Editing an antibody Fv against a SMI1/KNR4 family protein

The target was a SMI1/KNR4 family (SUKH-1) protein from Eubacteriales: MYNFIKKTIDNYSISINEIRMVEKKFDIIFPKNLVDFFLKYNGAEIWLCEVNKNNNRYEVAELIPIKYGRLPVEKILRWDIDDGIVEKGMIPIARDRGGNVYYLSVKTGNIVLYYVDDIENPICISSNIDEFLENFIIKK

The starting Fv was: VH: QVQLVQSGAEVKKPGSSVKVSCKASGYSTNSVDLNWVRQAPGQGLEWMGEIFLGDLSTYYNEKFKAKATITADKSTSTAYMELSSLRSEDTAVYYCARIRFLSNSGLDYWGQGTTVTVSS VL: DIQMTQSPSSLSASVGDRVTITCRASQDIRFLLNWYQQKPGKAPKLLIYYANKLQSGVPSRFSGSGSGTDFTFTISSLQPEDIATYFCQQTYSNSVTFGGGTKVEIK

Computed backbone of the complex, before any changes:
Amino acid sequence: MYNFIKKTIDNYSISINEIRMVEKKFDIIFPKNLVDFFLKYNGAEIWLCEVNKNNNRYEVAELIPIKYGRLPVEKILRWDIDDGIVEKGMIPIARDRGGNVYYLSVKTGNIVLYYVDDIENPICISSNIDEFLENFIIKK
Amino acid sequence: QVQLVQSGAEVKKPGSSVKVSCKASGYSTNSVDLNWVRQAPGQGLEWMGEIFLGDLSTYYNEKFKAKATITADKSTSTAYMELSSLRSEDTAVYYCARIRFLSNSGLDYWGQGTTVTVSS
Amino acid sequence: DIQMTQSPSSLSASVGDRVTITCRASQDIRFLLNWYQQKPGKAPKLLIYYANKLQSGVPSRFSGSGSGTDFTFTISSLQPEDIATYFCQQTYSNSVTFGGGTKVEIK
């Protein structure tokens, strides 16, 4: 278990079938490493973290769950599709305290940070979800 | 730019029902997450529940689950809250408010409130 | 439900005073704590979200701090227009709760 995980939330566990239902509903195929991530860690509570990219530090405050919580993956996907803010195939996986969202691109596997106030200038943070999680540094 | 406009004040007798509306307009109204909050005279704020207009899913504060029914019409970006079997304790201002866009934390836009008065 | 205990319930202070309001959660809510201002007859207004983030357009004299169970809201220099009731709110639980409010008056 990663050191940045404060606790897992047992009643937030999801099944492979629940992930497949999200894929079908939004016409997105989740890469295997993302599926494995959700099966293990759906909505785990984390310490406040940062990730480093090009001498900049970017905050990570929450992992975004499927199904559970006030703002699960499904709500963000529905917003993105209905409002056209982020292109199809961008799966929300984490956010900071400013409301900015980290997405996994199904096309590239990259983790991309979108700023709520500057949607047109996203930042590629990591080349895959494993690299992203391995680079978490607990803040404070 | 974002506006939440609520229906007008209501005066009701005990035992009746009332339906309050909240229309969202402006940017990002297609899939807004609307919350209902009540405030009895001289009292604090109580969260009643929410509806996500993207798929019409709802979540209720257990205290109000038997009292309130939250619905919406996605085509008009309008949420409704119906209060049943009204009692004098239901006299309050009822607000709708939205979750901060791309954030799960704050209610950043509020309707003007709808006063419901229950009196015999 | 997560109980939010807000202190004091009311206070009076002079213009220019530093005002401090506390909010205590019955369990660890991490950073998921908001502060609202409500003037008489008006809807609440979001001031602070995620414990210490200032909402756009809110004057910098307002600030928040804390994490876990103990949170503080501060007005660094009280102004006449700050007469209002202030509420904390947790959003850690799906069942959202507010603090009881703190009425702030000018002497």
């Amino acid at each position: 278990m990663y050191n940045f995980i404060k606790k897992t939330i047992d009643n937030y566990s999801i099944s492979i079938n629940e992930i497949r239902m999200v894929e079908k509903k939004f016409d997105i195929i989740f890469p295997k490493n993302l599926v494995d991530f959700f099966l293990k860690y759906n909505g785990a509570e984390i310490w406040l973290c940062e990730v480093n990219k090009n001498n900049n530090r970017y905050e990570v405050a929450e992992l975004i769950p499927i199904k559970y919580g006030r703002l699960p993956v499904e709500k963000i996907l529905r917003w993105d599709i209905d409002d056209g803010i982020v292109e199809k195939g961008m799966i929300p996986i984490a956010r900071d305290r400013g409301g900015n969202v980290y997405y996994l691109s199904v096309k590239t596997g990259n983790i991309v940070l979108y700023y709520v106030d500057d949607i047109e200038n996203p930042i590629c943070i990591s080349s895959n979800i494993d690299e992203f999680l391995e680079n978490f540094i607990i803040k404070k | 730019q974002v506006q939440l406009v609520q229906s007008g004040a209501e005066v009701k007798k005990p035992g009746s029902s009332v339906k309050v509306s909240c229309k969202a307009s402006g940017y990002s109204t297609n899939s807004v997450d609307l919350n209902w909050v009540r405030q009895a005279p001289g009292q604090g704020l109580e969260w009643m529940g929410e509806i996500f207009l993207g798929d019409l899913s709802t979540y209720y504060n257990e205290k109000f689950k038997a009292k309130a029914t939250i619905t919406a019409d996605k085509s008009t970006s309008t949420a409704y809250m119906e209060l049943s079997s009204l009692r004098s304790e239901d006299t309050a201002v009822y607000y709708c408010a939205r979750i901060r866009f791309l954030s799960n934390s704050g209610l950043d836009y509020w309707g003007q409130g709808t006063t419901v008065t229950v009196s015999s | 439900d997560i109980q939010m205990t807000q202190s004091p319930s009311s206070l009076s202070a002079s213009v220019g005073d530093r005002v401090t309001i506390t909010c205590r959660a019955s369990q660890d809510i991490r950073f998921l704590l908001n502060w609202y201002q409500q003037k008489p007859g008006k809807a609440p207004k979001l001031l602070i979200y995620y414990a210490n983030k200032l909402q756009s357009g809110v004057p910098s004299r307002f600030s928040g701090s804390g994490s876990g169970t103990d949170f503080t809201f501060t007005i660094s220099s009280l102004q006449p227009e700050d007469i209002a009731t202030y509420f904390c709110q947790q959003t850690y639980s799906n069942s959202v709760t507010f603090g009881g409010g703190t009425k702030v008056e000018i002497k």

Binder residues carry a VH or VL label, and all others are the target's. Numbering is sequential along each chain. None of these binders was made or tested; all structures and outcomes were computed.

The site was highly charged. VH faced Arg70 in a loop and a helical stretch bearing Lys75, Arg78, Trp79, Asp82 and Asp83, while CDR-H3 reached the hydrophobic Ile85 and Val116. VL met Lys6, Glu45, Glu62 and Arg97.

For the VH N30Y + VH S31N + VL N52Y variant, predicted affinity fell sharply relative to the start. VH Ser31 had packed against Trp79 and hydrogen-bonded to it through its backbone. VH Asn31 bonded to the Arg78 backbone instead, keeping the bond to Asp82. VH Tyr30 only grazed Asp82, and VL Tyr52 replaced VL Lys53 against Arg97. Losing the Trp79 contact may have mattered.

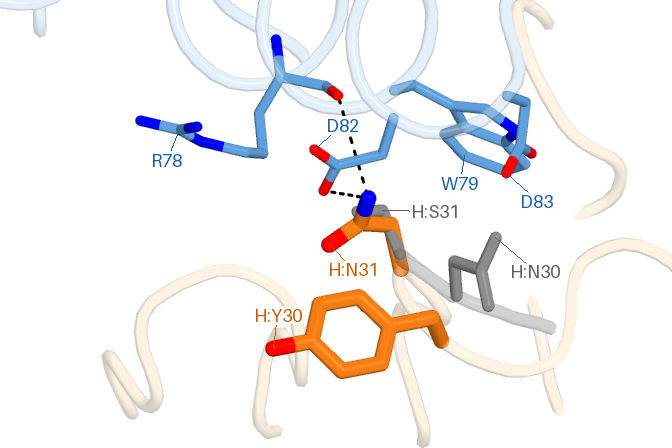
VH S31N + VH N30Y near Arg78, Trp79, Asp82 and Asp83, with old side chains gray, new ones orange and target residues blue. Dashes in these pictures mark polar contacts in a single prediction; a bond that most other predictions lack is treated as absent in the text.

The VH S31M + VL D28Y + VL R30V variant was dropped, with far worse predicted binding. It had no reliable pose, so its new contacts were unknown. The replaced side chains had all made polar links, plausibly needed ones: VH Ser31 to Asp82, VL Asp28 to Lys6, and VL Arg30 to the backbone of Ile46 and Ala61.

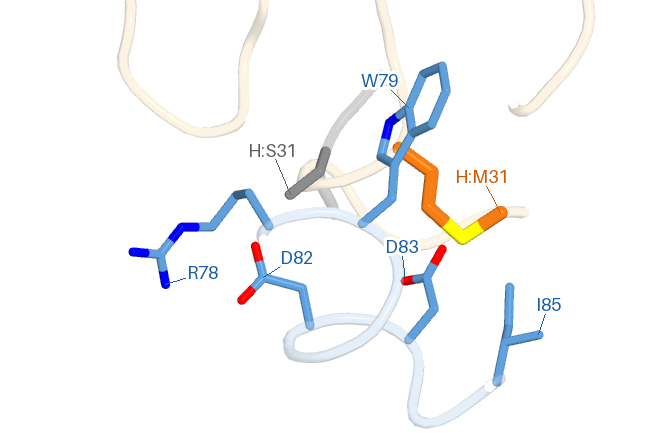
VH S31M laid onto the earlier design's pose, near Trp79 and Asp82.

According to the prediction, VH F101V + VH L102F made the binder better at holding the target. VH Phe101 had rested on Ile85 and Val116, whereas the valine only brushed Leu71 and Trp79. Next door, the loosely placed leucine became a ring packed against the target's Ile76, Trp79 and Val101, and VH Ile99 gained contact with Leu71. Shifting the aromatic ring one position probably filled this hydrophobic patch better. This variant became the parent sequence.

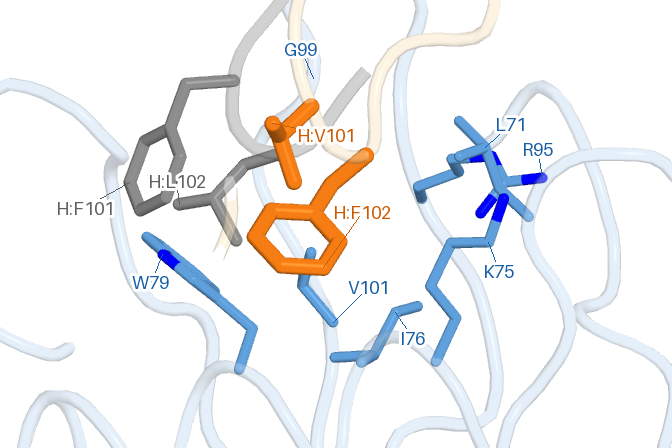
VH F101V + VH L102F among the target's Leu71, Ile76, Trp79 and Val101.

For this binder, VH S28G + VH S103G + VL K53T helped predicted binding. VL Lys53 had held its positive charge close to Arg97, while the neutral threonine hydrogen-bonded to that residue's backbone. Trading repulsion for a bond was a plausible benefit, though not an isolated one. Both glycines made only marginal contact, but VH Asn30 gained a bond to the Asp82 backbone and VH Ser31 settled against Arg78 and Asp82. All three edits were carried forward.

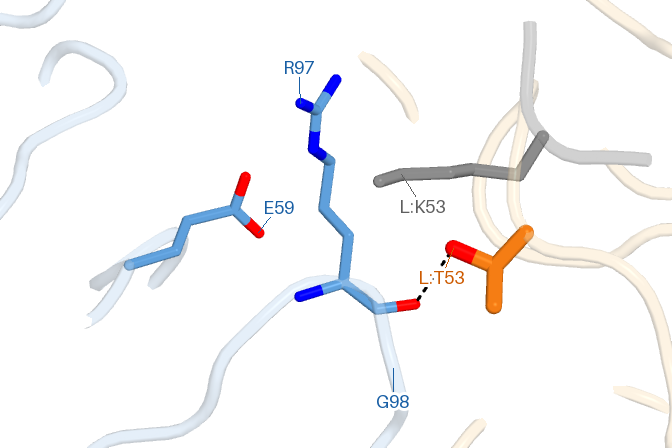
VL K53T beside Glu59, Arg97 and Gly98.

For the VH F52M + VL N52R variant, computed affinity fell far below that of the parent sequence. VH Phe52 had spanned Lys75, Arg78 and Trp79, and the flexible methionine let go of Lys75. VL Arg52 put a positive charge back beside Arg97, and CDR-H1 lost hydrogen bonds to Asp82 while gaining one to Asp83. Poorer packing and repulsion could both have contributed.

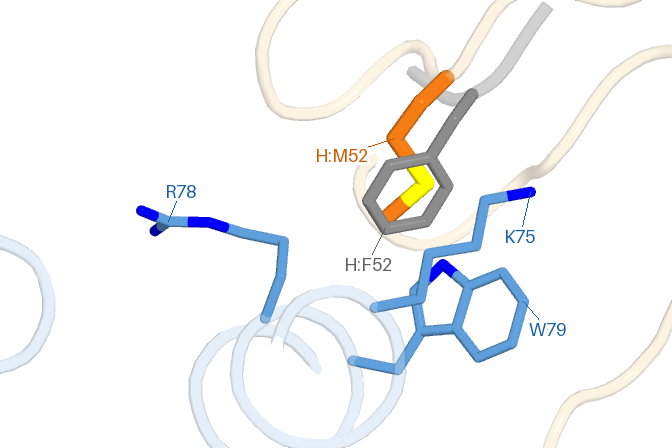
VH F52M beside Lys75, Arg78 and Trp79.

The VH T29S + VL T53I variant was discarded, as it was predicted to bind much worse. VH residue 29 hardly reached Asp83 in either form. VL Ile53 lay against Arg97 but had no hydroxyl to bond with its backbone, making that lost bond the likelier cause.

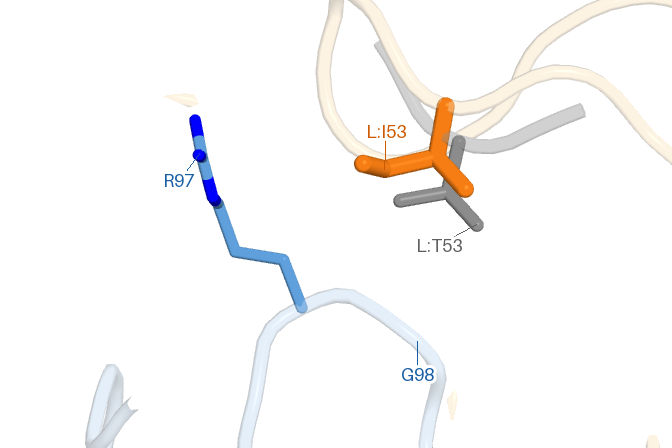
VL T53I beside Arg97 and Gly98.

In the prediction, VH V32W + VL R30H made the binder much worse at holding the target. VL Arg30 had bonded to the Ala61 backbone and formed a salt bridge with Glu62. The shorter, mostly neutral histidine bonded to Glu45 and the Ile46 backbone instead, apparently a poor exchange. VH Trp32 found no stable contact, and CDR-H1 again lost bonds to Asp82.

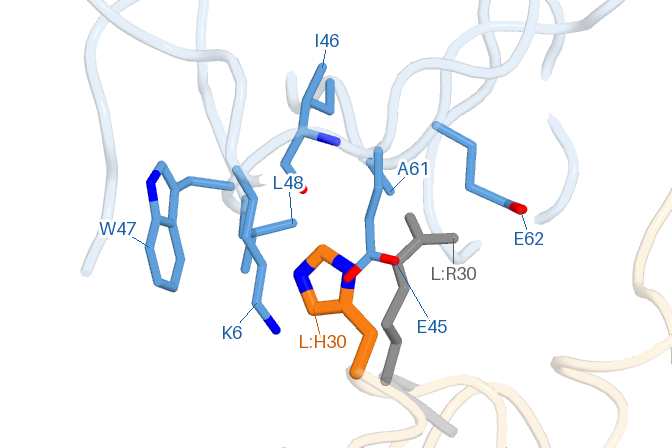
VL R30H near Glu45, Ile46, Ala61 and Glu62.

VH N35G + VL D28N greatly hindered modelled binding. Glycine removed the hydrogen bond from VH Asn35 to Arg70, and the uncharged VL Asn28 could not keep the salt bridge to Lys6. VL Tyr49 and VL Thr53 also lost their bonds to the backbone of Gly98 and Arg97, so the cost may have been spread widely.

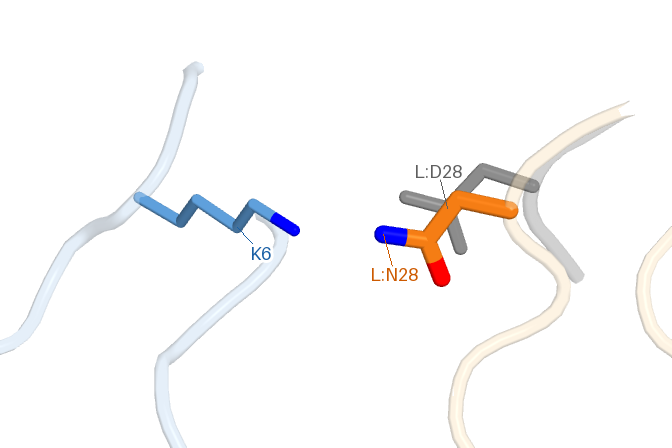
VL D28N beside Lys6.

For the VH G54P + VL S95P variant, predicted affinity dropped steeply. VH Pro54 added packing on Arg78, and VL Asn94 gained a bond to Arg70, although VL residue 95 had no lasting contact before or after. Meanwhile, VH Asn30 and VH Ser31 lost contacts with Asp82. The rigid prolines may have distorted the loops.

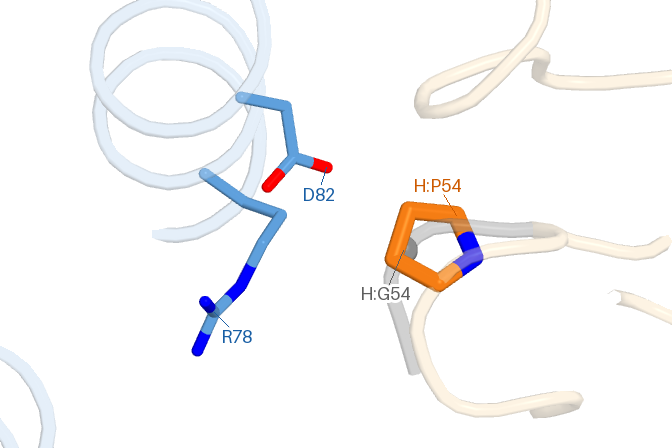
VH G54P near Arg78 and Asp82.

The VL T91G + VL S93G variant was set aside, with far weaker computed binding. Both positions only skimmed Arg70 before and after, so the contacts did not explain the result. The glycines may have made CDR-L3 too flexible.

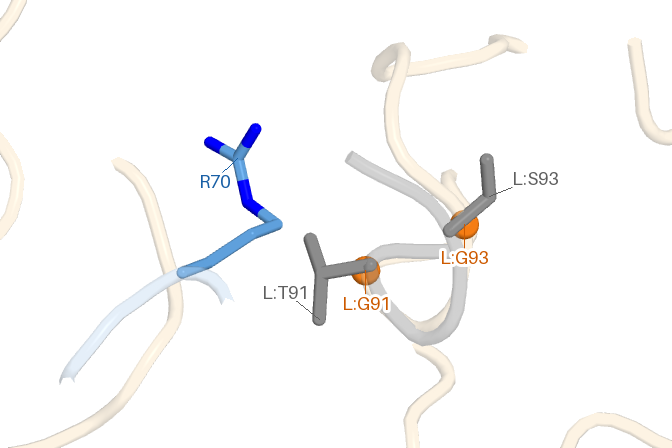
VL T91G + VL S93G near Arg70.

According to the prediction, VH F52W + VL Y50E left the binder far worse at holding the target. VL Tyr50 had hydrogen-bonded to Glu62 and Arg95 while lying against Arg97. Glutamate kept only the packing and formed no salt bridge, despite the nearby arginines. VH Trp52 reached Glu74 but gave up Trp79. Either edit could have been responsible.

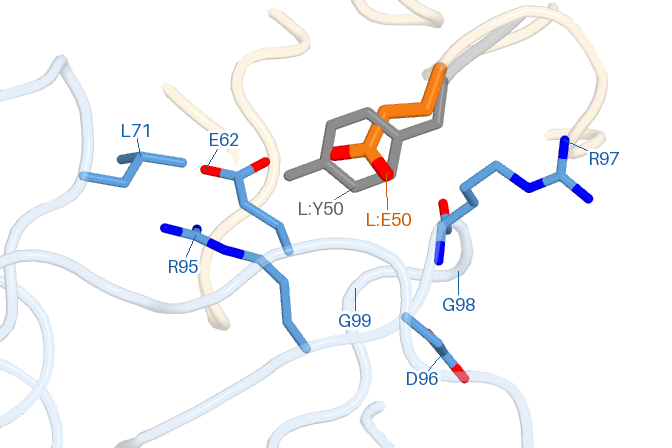
VL Y50E among Glu62, Arg95 and Arg97.

For this binder, VH N35W + VL T53E severely hindered predicted binding. No dependable pose emerged. In the parent sequence, VH Asn35 had bonded to Arg70 and VL Thr53 to the Arg97 backbone, and a bulky ring and a longer, charged side chain may not have fitted those roles.

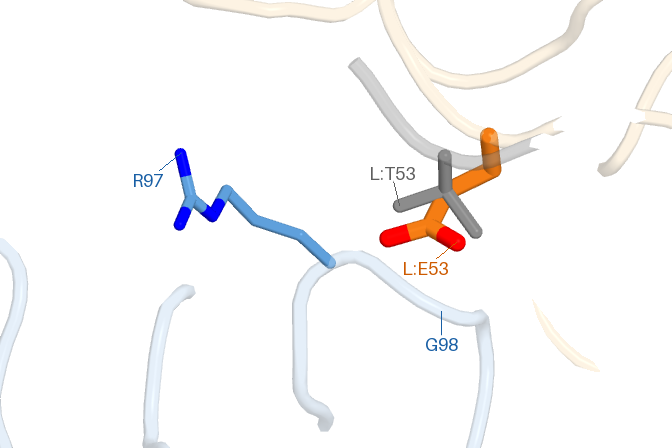
VL T53E near Arg97 and Gly98.

For the VH R100P + VL N52S variant, predicted affinity rose relative to the parent sequence. By this stage VH Arg100 only brushed Trp79 and Val116, and proline likewise brushed Trp79. VL residue 52 stayed at the fringe of Arg97, and VH Ser31 lost its packing on Arg78. The contacts offered no explanation, though proline may have steadied CDR-H3. Both edits joined the parent sequence.

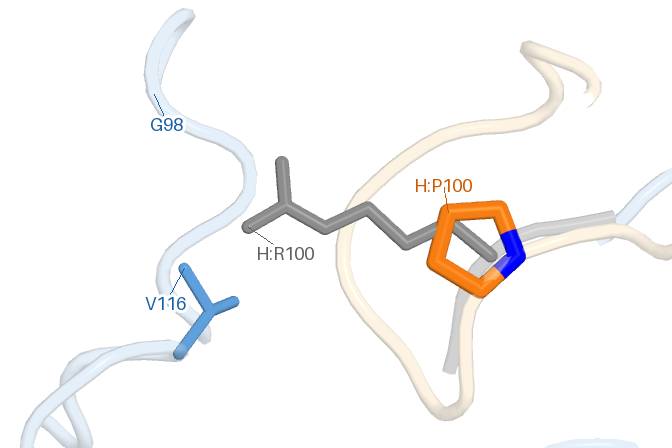
VH R100P near Gly98 and Val116.

The VH S31F + VH F102I + VH N104M variant was dropped, being predicted to bind far worse. VH Phe102 had by now covered the target's Ile85, Val101, Val116 and Ile119, of which isoleucine retained only Val101. VH Phe31 packed on Asp82 and Asp83 and bonded to Trp79 through its backbone, but the hydrogen bonds from VH Ser31 and VH Asn30 to the aspartates were lost. VH residue 104 remained peripheral. New VL contacts around Arg95 and Arg97 evidently did not compensate.

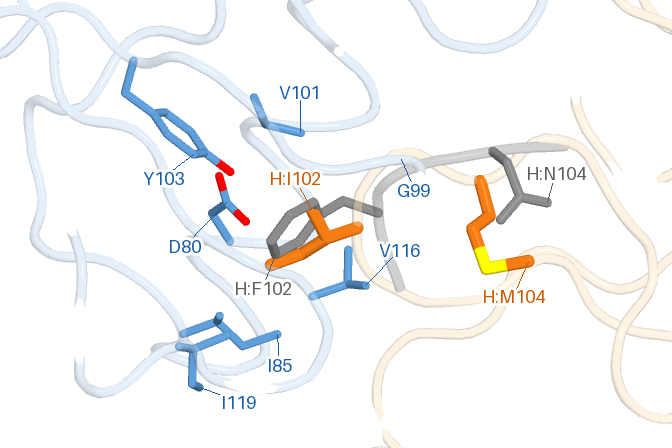
VH F102I + VH N104M near the target's Ile85, Val101, Val116 and Ile119.

As modelled, VH F102V + VL Y92F made the binder worse at holding the target. VH Val102 packed on the target's Ile76, Trp79 and Val101, leaving Ile85, Val116 and Ile119, although VH Tyr27 and VH Val101 gained packing. VL Phe92 lacked the hydroxyl that had bonded to Glu45, and VH Asn30 lost contacts with Asp82 and Asp83. Reduced hydrophobic reach and missing hydrogen bonds may have shared the cost.

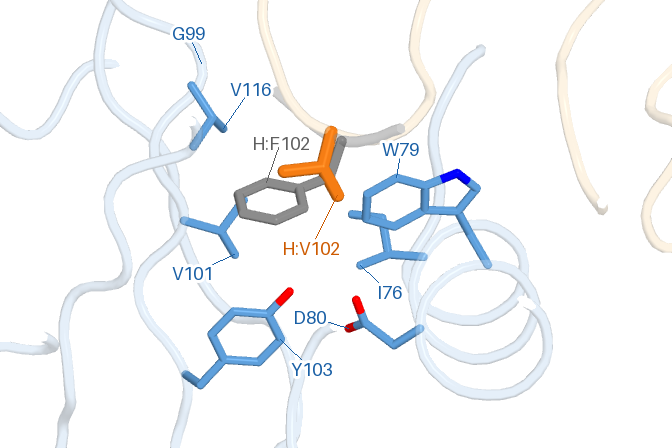
VH F102V among the target's Ile76, Trp79, Val101 and Val116.

The best design, predicted to bind far better than the start, was: VH: QVQLVQSGAEVKKPGSSVKVSCKASGYGTNSVDLNWVRQAPGQGLEWMGEIFLGDLSTYYNEKFKAKATITADKSTSTAYMELSSLRSEDTAVYYCARIPVFGNSGLDYWGQGTTVTVSS VL: DIQMTQSPSSLSASVGDRVTITCRASQDIRFLLNWYQQKPGKAPKLLIYYASTLQSGVPSRFSGSGSGTDFTFTISSLQPEDIATYFCQQTYSNSVTFGGGTKVEIK

It carried VH S28G + R100P + F101V + L102F + S103G and VL N52S + K53T, and its interface was modelled with confidence.

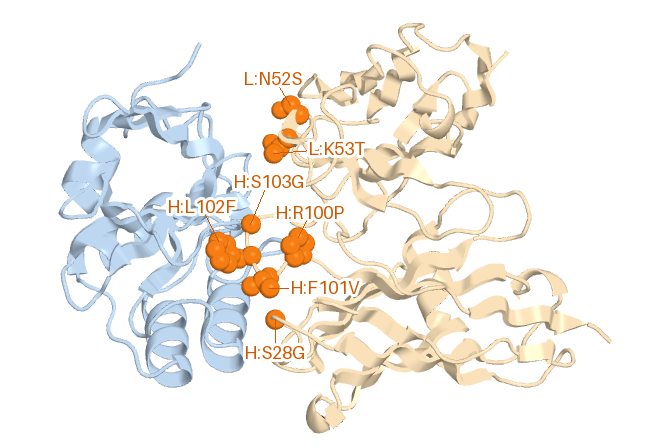
The final complex, with the target pale blue, the binder pale orange and side chains that differ from the start as orange spheres.

Against this target, the predictions favored aromatic packing surrounded by well-matched polar groups, although every edit was judged in company with others. VH Phe102, beside the smaller VH Val101, covered the hydrophobic patch around Ile85 and Val116, while VH Phe52 spanned Lys75, Arg78 and Trp79. Small polar side chains at VH 30 and 31 engaged Asp82 and Asp83, supported by a salt bridge from VH Lys74 to Asp82. VH Asp33 paired with Lys75, and VH Asn35 and VH Glu50 held Arg70.

On VL, the predictions favored arginine at 30 and tyrosine at 50 for Glu62, tyrosine at 92 for Glu45, and tyrosine at 49 and threonine at 53 for the backbone of Gly98 and Arg97. They disfavored variants with charge of either sign beside Arg97, larger side chains at VH 31, aliphatic replacements for either VH phenylalanine, or paired glycines in CDR-L3. Extra packing was generally a poor trade when it cost an established hydrogen bond.